# Nanobody design against a bacterial helix-turn-helix protein

A lone arginine supplied the only positive charge at the binding site, a patch of helix and loop on a bacterial DNA-binding helix-turn-helix protein. All structures and binding outcomes below were predicted by computer rather than measured.

Target sequence: MEQELIFKNRIRMWRAEKRISQGELAELVGVSRQTISSIENLQFCPSARLALLICVALEKSFEEVFYFDLEQSLSNKRKTKLLLEEQKE

Starting nanobody: QVQLQESGGGLVQAGGSLRLSCAASGSTSGIVNMGWYRQAPGKEREFVAAIDDFGSTDYADSVKGRFTISRDNAKNTVYLQMNSLKPEDTAVYYCAVTRLLRRLTLYWGQGTQVTVSS

The predicted pose of the binder on its target:
């Protein structure tokens, strides 16, 4: 079975709900805006501490913000759909 | 309520050094992150550096290799060592602190002026 677990997040979606920018979230959790952007874009995996601080700042549970996407690697069509849905946040 | 007092700003020639300090007082339990931001006239406030309570740091690209952030948890004080200063570093520097109890609360200092002459 050629399956991958892809660590993903809903930070952009929950930021939009709270109406805060990447910069404002970054200020709350004590990192650069570029660090928040890298996490949102799956270019950097945060430490457990930073991930939990992000959850606290967004007032969401860990599972509401961070998850593994098992089916991301099964087809290109599914990967494209999932990426587009994450970007619509 | 957390009160922040910045110090160490001033006028310096390009290539020089300054060390900023920010002491937190008042309700200081639960301080988790401390950092520095700066704002030049007519520009938005921008991130400079931050340090967490385990000593992990983050820096803006424009200051990497020139600036060093550190903290003394016993004194609730954060420091910014600024070396190889450039005129582009001229700004008001603000201390920022995040306190975690049931939620995160962000506190700002009044700012200290840093002026770098060419």

Residues are numbered sequentially along each chain, without an antibody numbering scheme. Every substitution was in the nanobody, and each variant was built on the reference, the best design up to that point.

## 1. N33W

Asn33 in CDR1 hydrogen-bonded to the backbone of target Val29 and lay against Gly30. With N33W, predicted binding was on par with the reference, which was kept.

Tryptophan contacted target Glu27, Val29 and Gly30 and bonded to the Leu28 backbone. Binder Leu104 lost touch with target Leu53, perhaps offsetting the broader coverage.

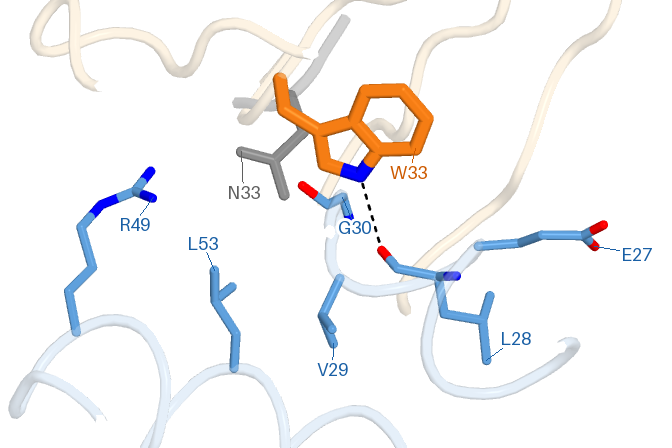
N33W with target Glu27 to Gly30, showing the old side chain in gray, the new one in orange and target residues in blue. Dashes in these pictures mark polar contacts in a single prediction; the text follows the consensus of the predictions, so the two can differ.

## 2. V32I, N33W and D52H

In CDR1, Val32 made a backbone hydrogen bond to target Arg49, and Asn33 met Val29 and Gly30. Asp52 in CDR2 formed a salt bridge with Arg49. The variant was modelled as an improved binder and became the reference.

Ile32 kept the backbone bond and reached target Leu53, while Trp33 bonded to the Glu27 and Leu28 backbones. His52 traded the salt bridge for hydrogen bonds to Arg49 and the Gly30 backbone. Since N33W alone had been neutral, the gain probably needed at least one of its companions.

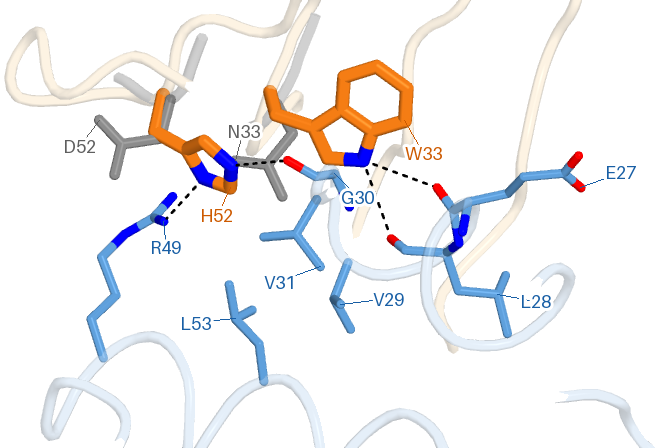
N33W and D52H with target Glu27 to Val31, Arg49 and Leu53.

## 3. I32V, D58N and L104F

Ile32 touched target Arg49 and Leu53, and Asp58 in CDR2 hydrogen-bonded to Thr35 and the Ser32 backbone. Leu104 in CDR3 rested on target Leu28, Val56 and Ala57. Predicted binding was greatly diminished by the combination.

No reliable complex emerged. Shortening residue 32 or neutralizing residue 58 could have mattered, but the three effects were inseparable.

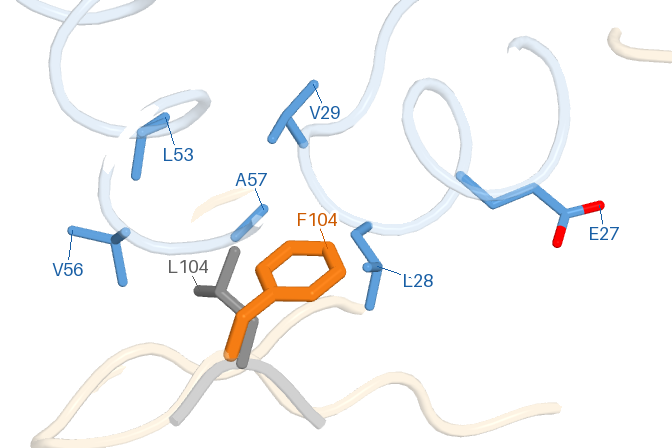
L104F laid onto the earlier design's pose, near target Leu28, Val56 and Ala57.

## 4. I32M, R103E and L104P

Ile32 and Leu104 both made hydrophobic contacts, while Arg103 in CDR3 only grazed target Glu59. Against the reference, the variant was predicted to be far weaker.

Its placement was uncertain. Proline may have distorted CDR3, glutamate may have repelled Glu59, or methionine may have fitted poorly.

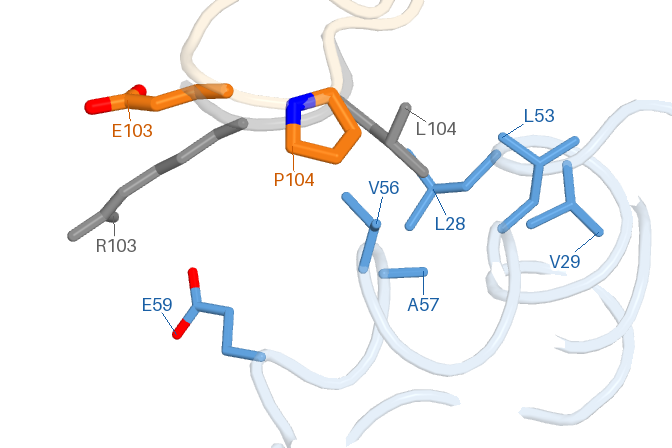
L104P and R103E laid onto the earlier design's pose, near target Leu28, Val56, Ala57 and Glu59.

## 5. D58R

Asp58 hydrogen-bonded to target Thr35 and the Ser32 backbone. With D58R, the binder was predicted to be much looser than the reference.

No dependable binding geometry was found. A short carboxylate accepts hydrogen bonds from hydroxyls and backbone amides, and a long, positive donor probably could not replace it.

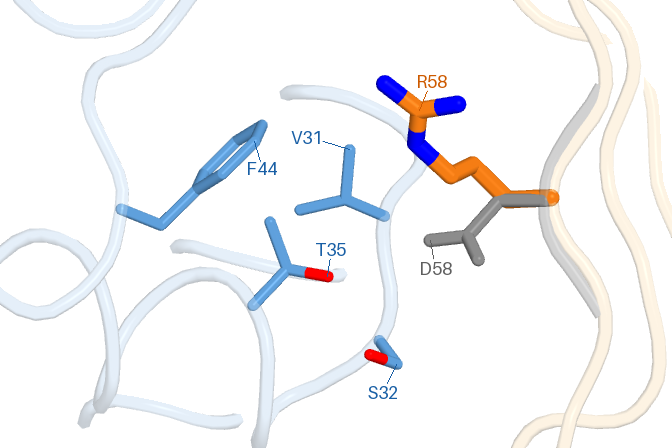
D58R laid onto the earlier design's pose, near target Val31, Ser32, Thr35 and Phe44.

## 6. I32Q

Ile32 leaned on target Leu53 and made a backbone bond to Arg49. Variant I32Q behaved as a severely compromised binder in the prediction.

It had no well-defined position on the target. Glutamine retains the backbone atoms, so the likelier problem was a polar amide beside Leu53.

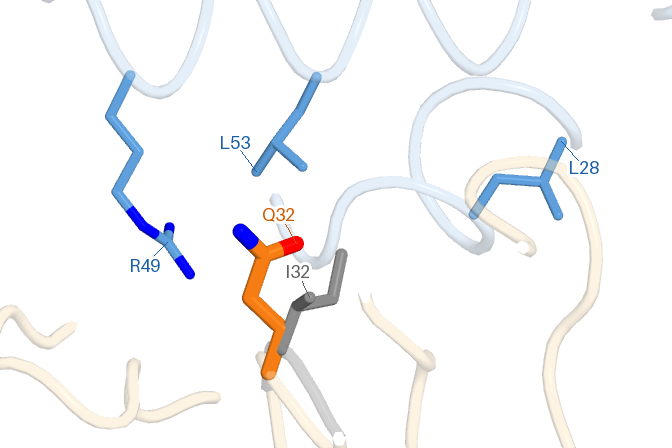
I32Q laid onto the earlier design's pose, near target Leu28, Arg49 and Leu53.

## 7. I32V, W33L and L104H

Ile32 contacted target Arg49 and Leu53, Trp33 spanned Glu27 to Gly30, and Leu104 met Leu28, Val56 and Ala57. Together these substitutions sharply reduced predicted binding.

The complex was left unresolved. Leucine lacks tryptophan's hydrogen-bond donor, histidine is more polar than leucine, and valine is shorter than isoleucine. Any of these could have contributed.

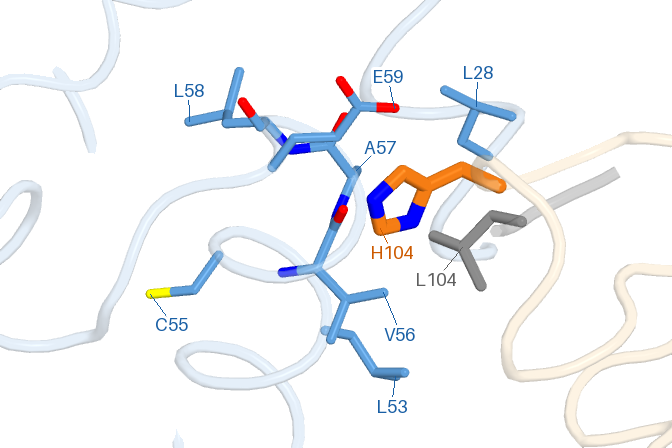
L104H laid onto the earlier design's pose, near target Leu28, Val56 and Ala57.

## 8. L104F

Leu104 sat against target Leu28, Val56 and Ala57. Compared with the reference, L104F was predicted to bind more strongly, and it was carried forward.

Phenylalanine kept the same partners, and its broad ring probably covered them more fully. Binder Leu100 gained contact with target Val56 and Asp58 with Val31, while Trp108 left Glu27 and His52 lost its packing against Arg49. The loss in variant 3 therefore pointed to I32V, D58N or the combination.

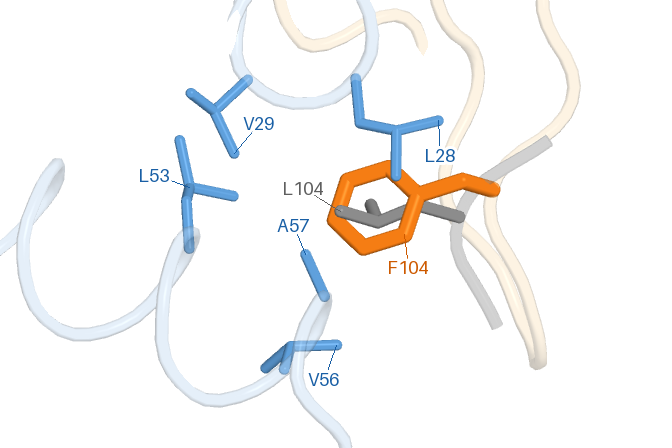
L104F with target Leu28, Val29, Leu53, Val56 and Ala57.

## 9. F104I

Phe104 covered target Leu28, Val56 and Ala57. With F104I, modelled binding was far looser than in the reference.

No convincing arrangement remained. Leucine had been tolerated at the same size, so shape was the likelier cause: isoleucine branches close to the backbone.

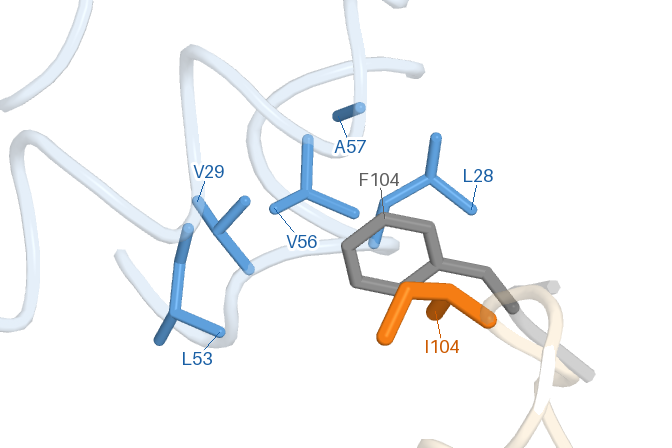
F104I laid onto the earlier design's pose, near target Leu28, Val56 and Ala57.

## 10. T98M

Thr98 in CDR3 touched target Leu28 and hydrogen-bonded to the Glu27 and Leu28 backbones. Variant T98M was modelled as a better binder and became the reference.

Methionine gave up those bonds but stayed against Leu28, where a flexible nonpolar chain may have fitted more snugly. Binder His52 regained its packing against Arg49, and Tyr37 lost contact with Glu27.

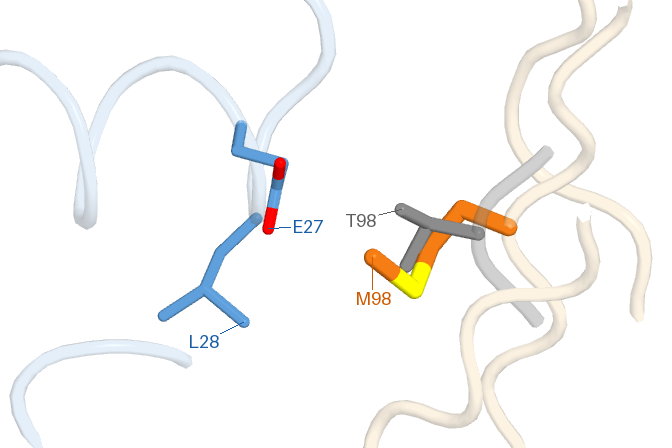
T98M with target Glu27 and Leu28.

## 11. W33N

Trp33 bonded to the target's Glu27 and Leu28 backbones and lay over Val29 and Gly30. Predicted binding was greatly diminished by restoring asparagine.

The variant could not be placed reliably, although the two residues had been interchangeable in variant 1. The substitutions adopted since had apparently made the interface depend on tryptophan.

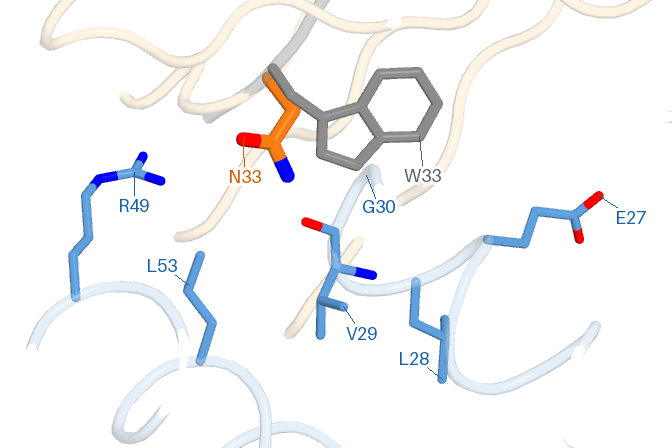
W33N with target Glu27 to Gly30, Arg49 and Leu53.

## 12. I32P, A50S and Y59F

Ile32 met target Arg49 and Leu53. In CDR2, Ala50 lay against target Gly30 and Tyr59 just brushed Ser32. Relative to the reference, predicted binding was far weaker.

No trustworthy complex resulted. Proline could have disturbed the backbone bond to Arg49, though the other substitutions could not be excluded.

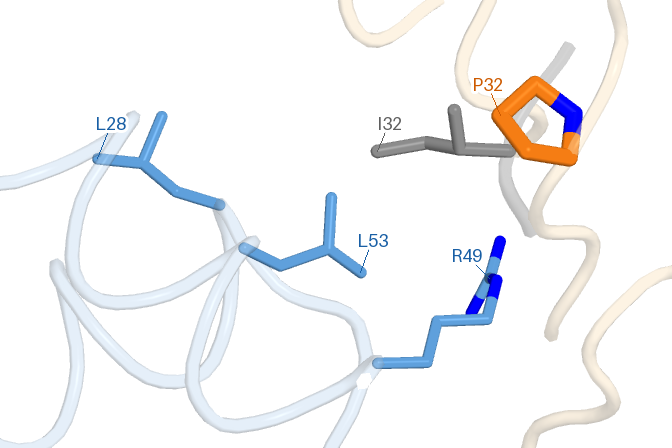
I32P laid onto the earlier design's pose, near target Leu28, Arg49 and Leu53.

## 13. W33Y, D58I and L100I

Trp33 spanned target Glu27 to Gly30, Asp58 bonded to Ser32 and Thr35, and Leu100 in CDR3 touched Val56. The variant was expected to bind much more loosely than the reference.

Its orientation was undetermined. Isoleucine cannot make aspartate's side-chain hydrogen bonds, which offered one explanation, but no substitution was isolated.

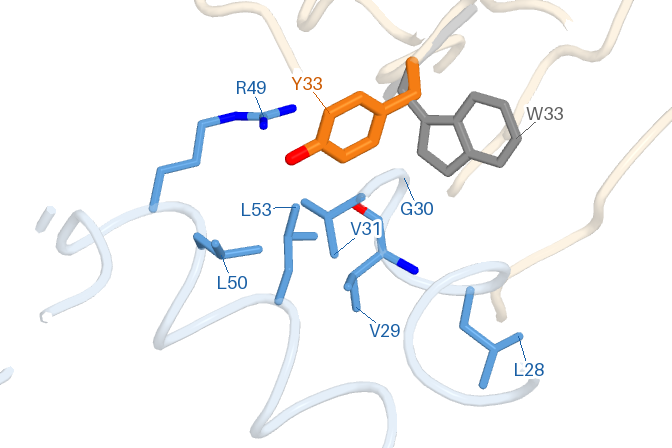
W33Y laid onto the earlier design's pose, near target Leu28 to Val31 and Arg49.

## 14. L100Y, F104S and L106G

In CDR3, Leu100 contacted target Val56, Phe104 covered Leu28, Val56 and Ala57, and Leu106 touched Glu27. This variant behaved as a badly compromised binder in the prediction.

No clear interface formed. Serine and glycine removed much nonpolar surface, a plausible cause, although the bulkier tyrosine might also have interfered.

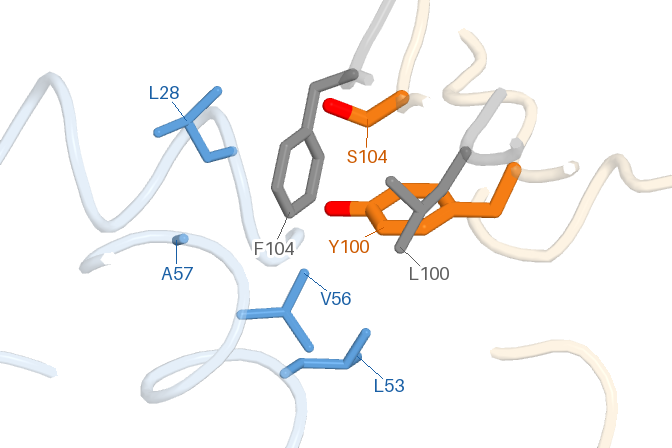
F104S and L100Y laid onto the earlier design's pose, near target Leu28, Leu53, Val56 and Ala57.

## 15. L106I

Leu106 rested against target Glu27. Predicted binding was essentially unaffected by L106I, and the reference stood.

Isoleucine kept the contact, suggesting that branching mattered less here than at position 104.

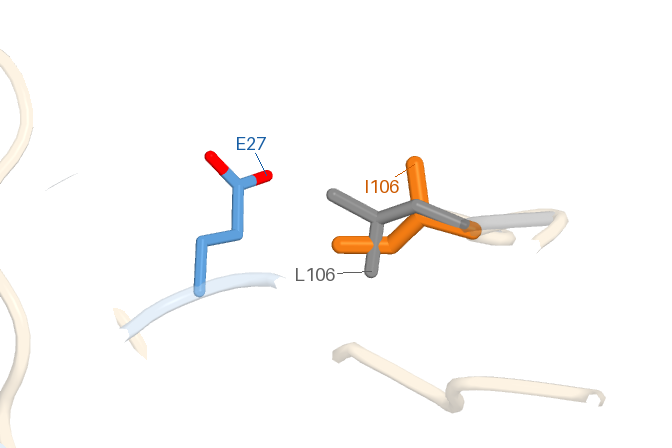
L106I with target Glu27.

## 16. F104K

Phe104 lay on target Leu28, Val56 and Ala57. Against the reference, F104K was predicted to be far weaker.

No credible binding mode appeared. Lysine probably brought a charge to a hydrophobic patch that could not compensate it.

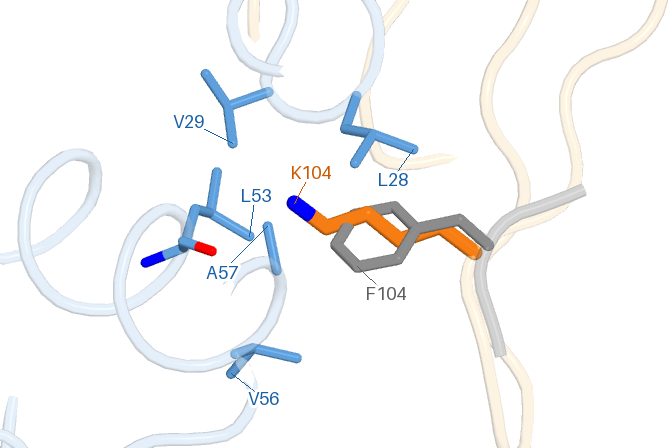
F104K laid onto the earlier design's pose, near target Leu28, Val56 and Ala57.

## 17. Y59I

Tyr59 made only glancing contact with target Ser32. With Y59I, predicted binding was about level with the reference, which was retained.

Isoleucine had no consistent target contact, so this position probably contributed little.

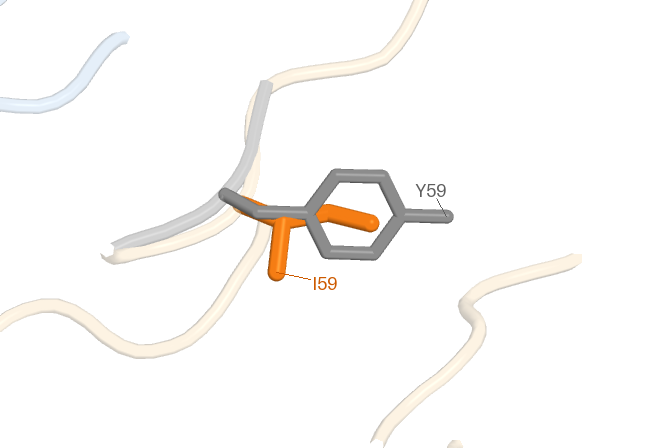
Y59I, with no target residue close enough to be drawn.

## What the target wanted

The best design was variant 10, carrying V32I, N33W, D52H, T98M and L104F. It was predicted to bind far better than the starting nanobody, with a confidently modelled interface.

Final sequence: QVQLQESGGGLVQAGGSLRLSCAASGSTSGIIWMGWYRQAPGKEREFVAAIHDFGSTDYADSVKGRFTISRDNAKNTVYLQMNSLKPEDTAVYYCAVMRLLRRFTLYWGQGTQVTVSS

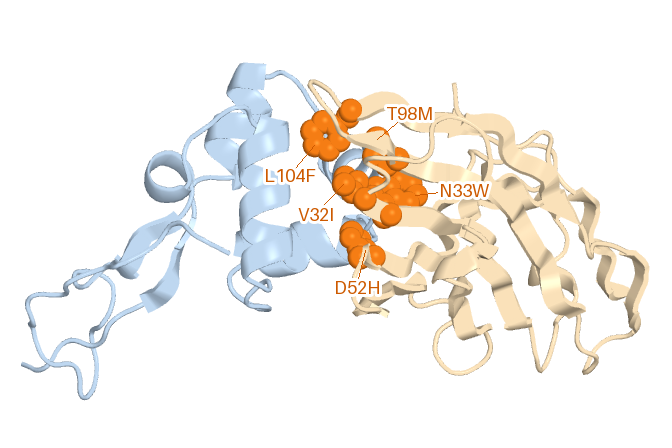
The final complex, with the target in pale blue, the binder in pale orange and side chains that differ from the start as orange spheres.

The predictions favored nonpolar cover for target Leu28, Leu53, Val56 and Ala57, supplied by binder Ile32, Met98, Leu100 and Phe104. Along target Glu27 to Gly30, they favored Trp33, which combined a broad surface with backbone hydrogen bonds.

The favored design also gave polar target residues suitable partners. Binder Asp58 bonded to Ser32 and Thr35, while Arg49 was held by the Ile32 backbone, a hydrogen bond from His52 and a salt bridge from Asp53. The individual benefits of Ile32 and His52 remained unresolved.

The predictions disfavored glutamine at binder position 32, arginine at 58, isoleucine or lysine at 104, and asparagine at 33 once the surrounding interface had changed. They left more freedom at positions 59 and 106, which both accepted isoleucine.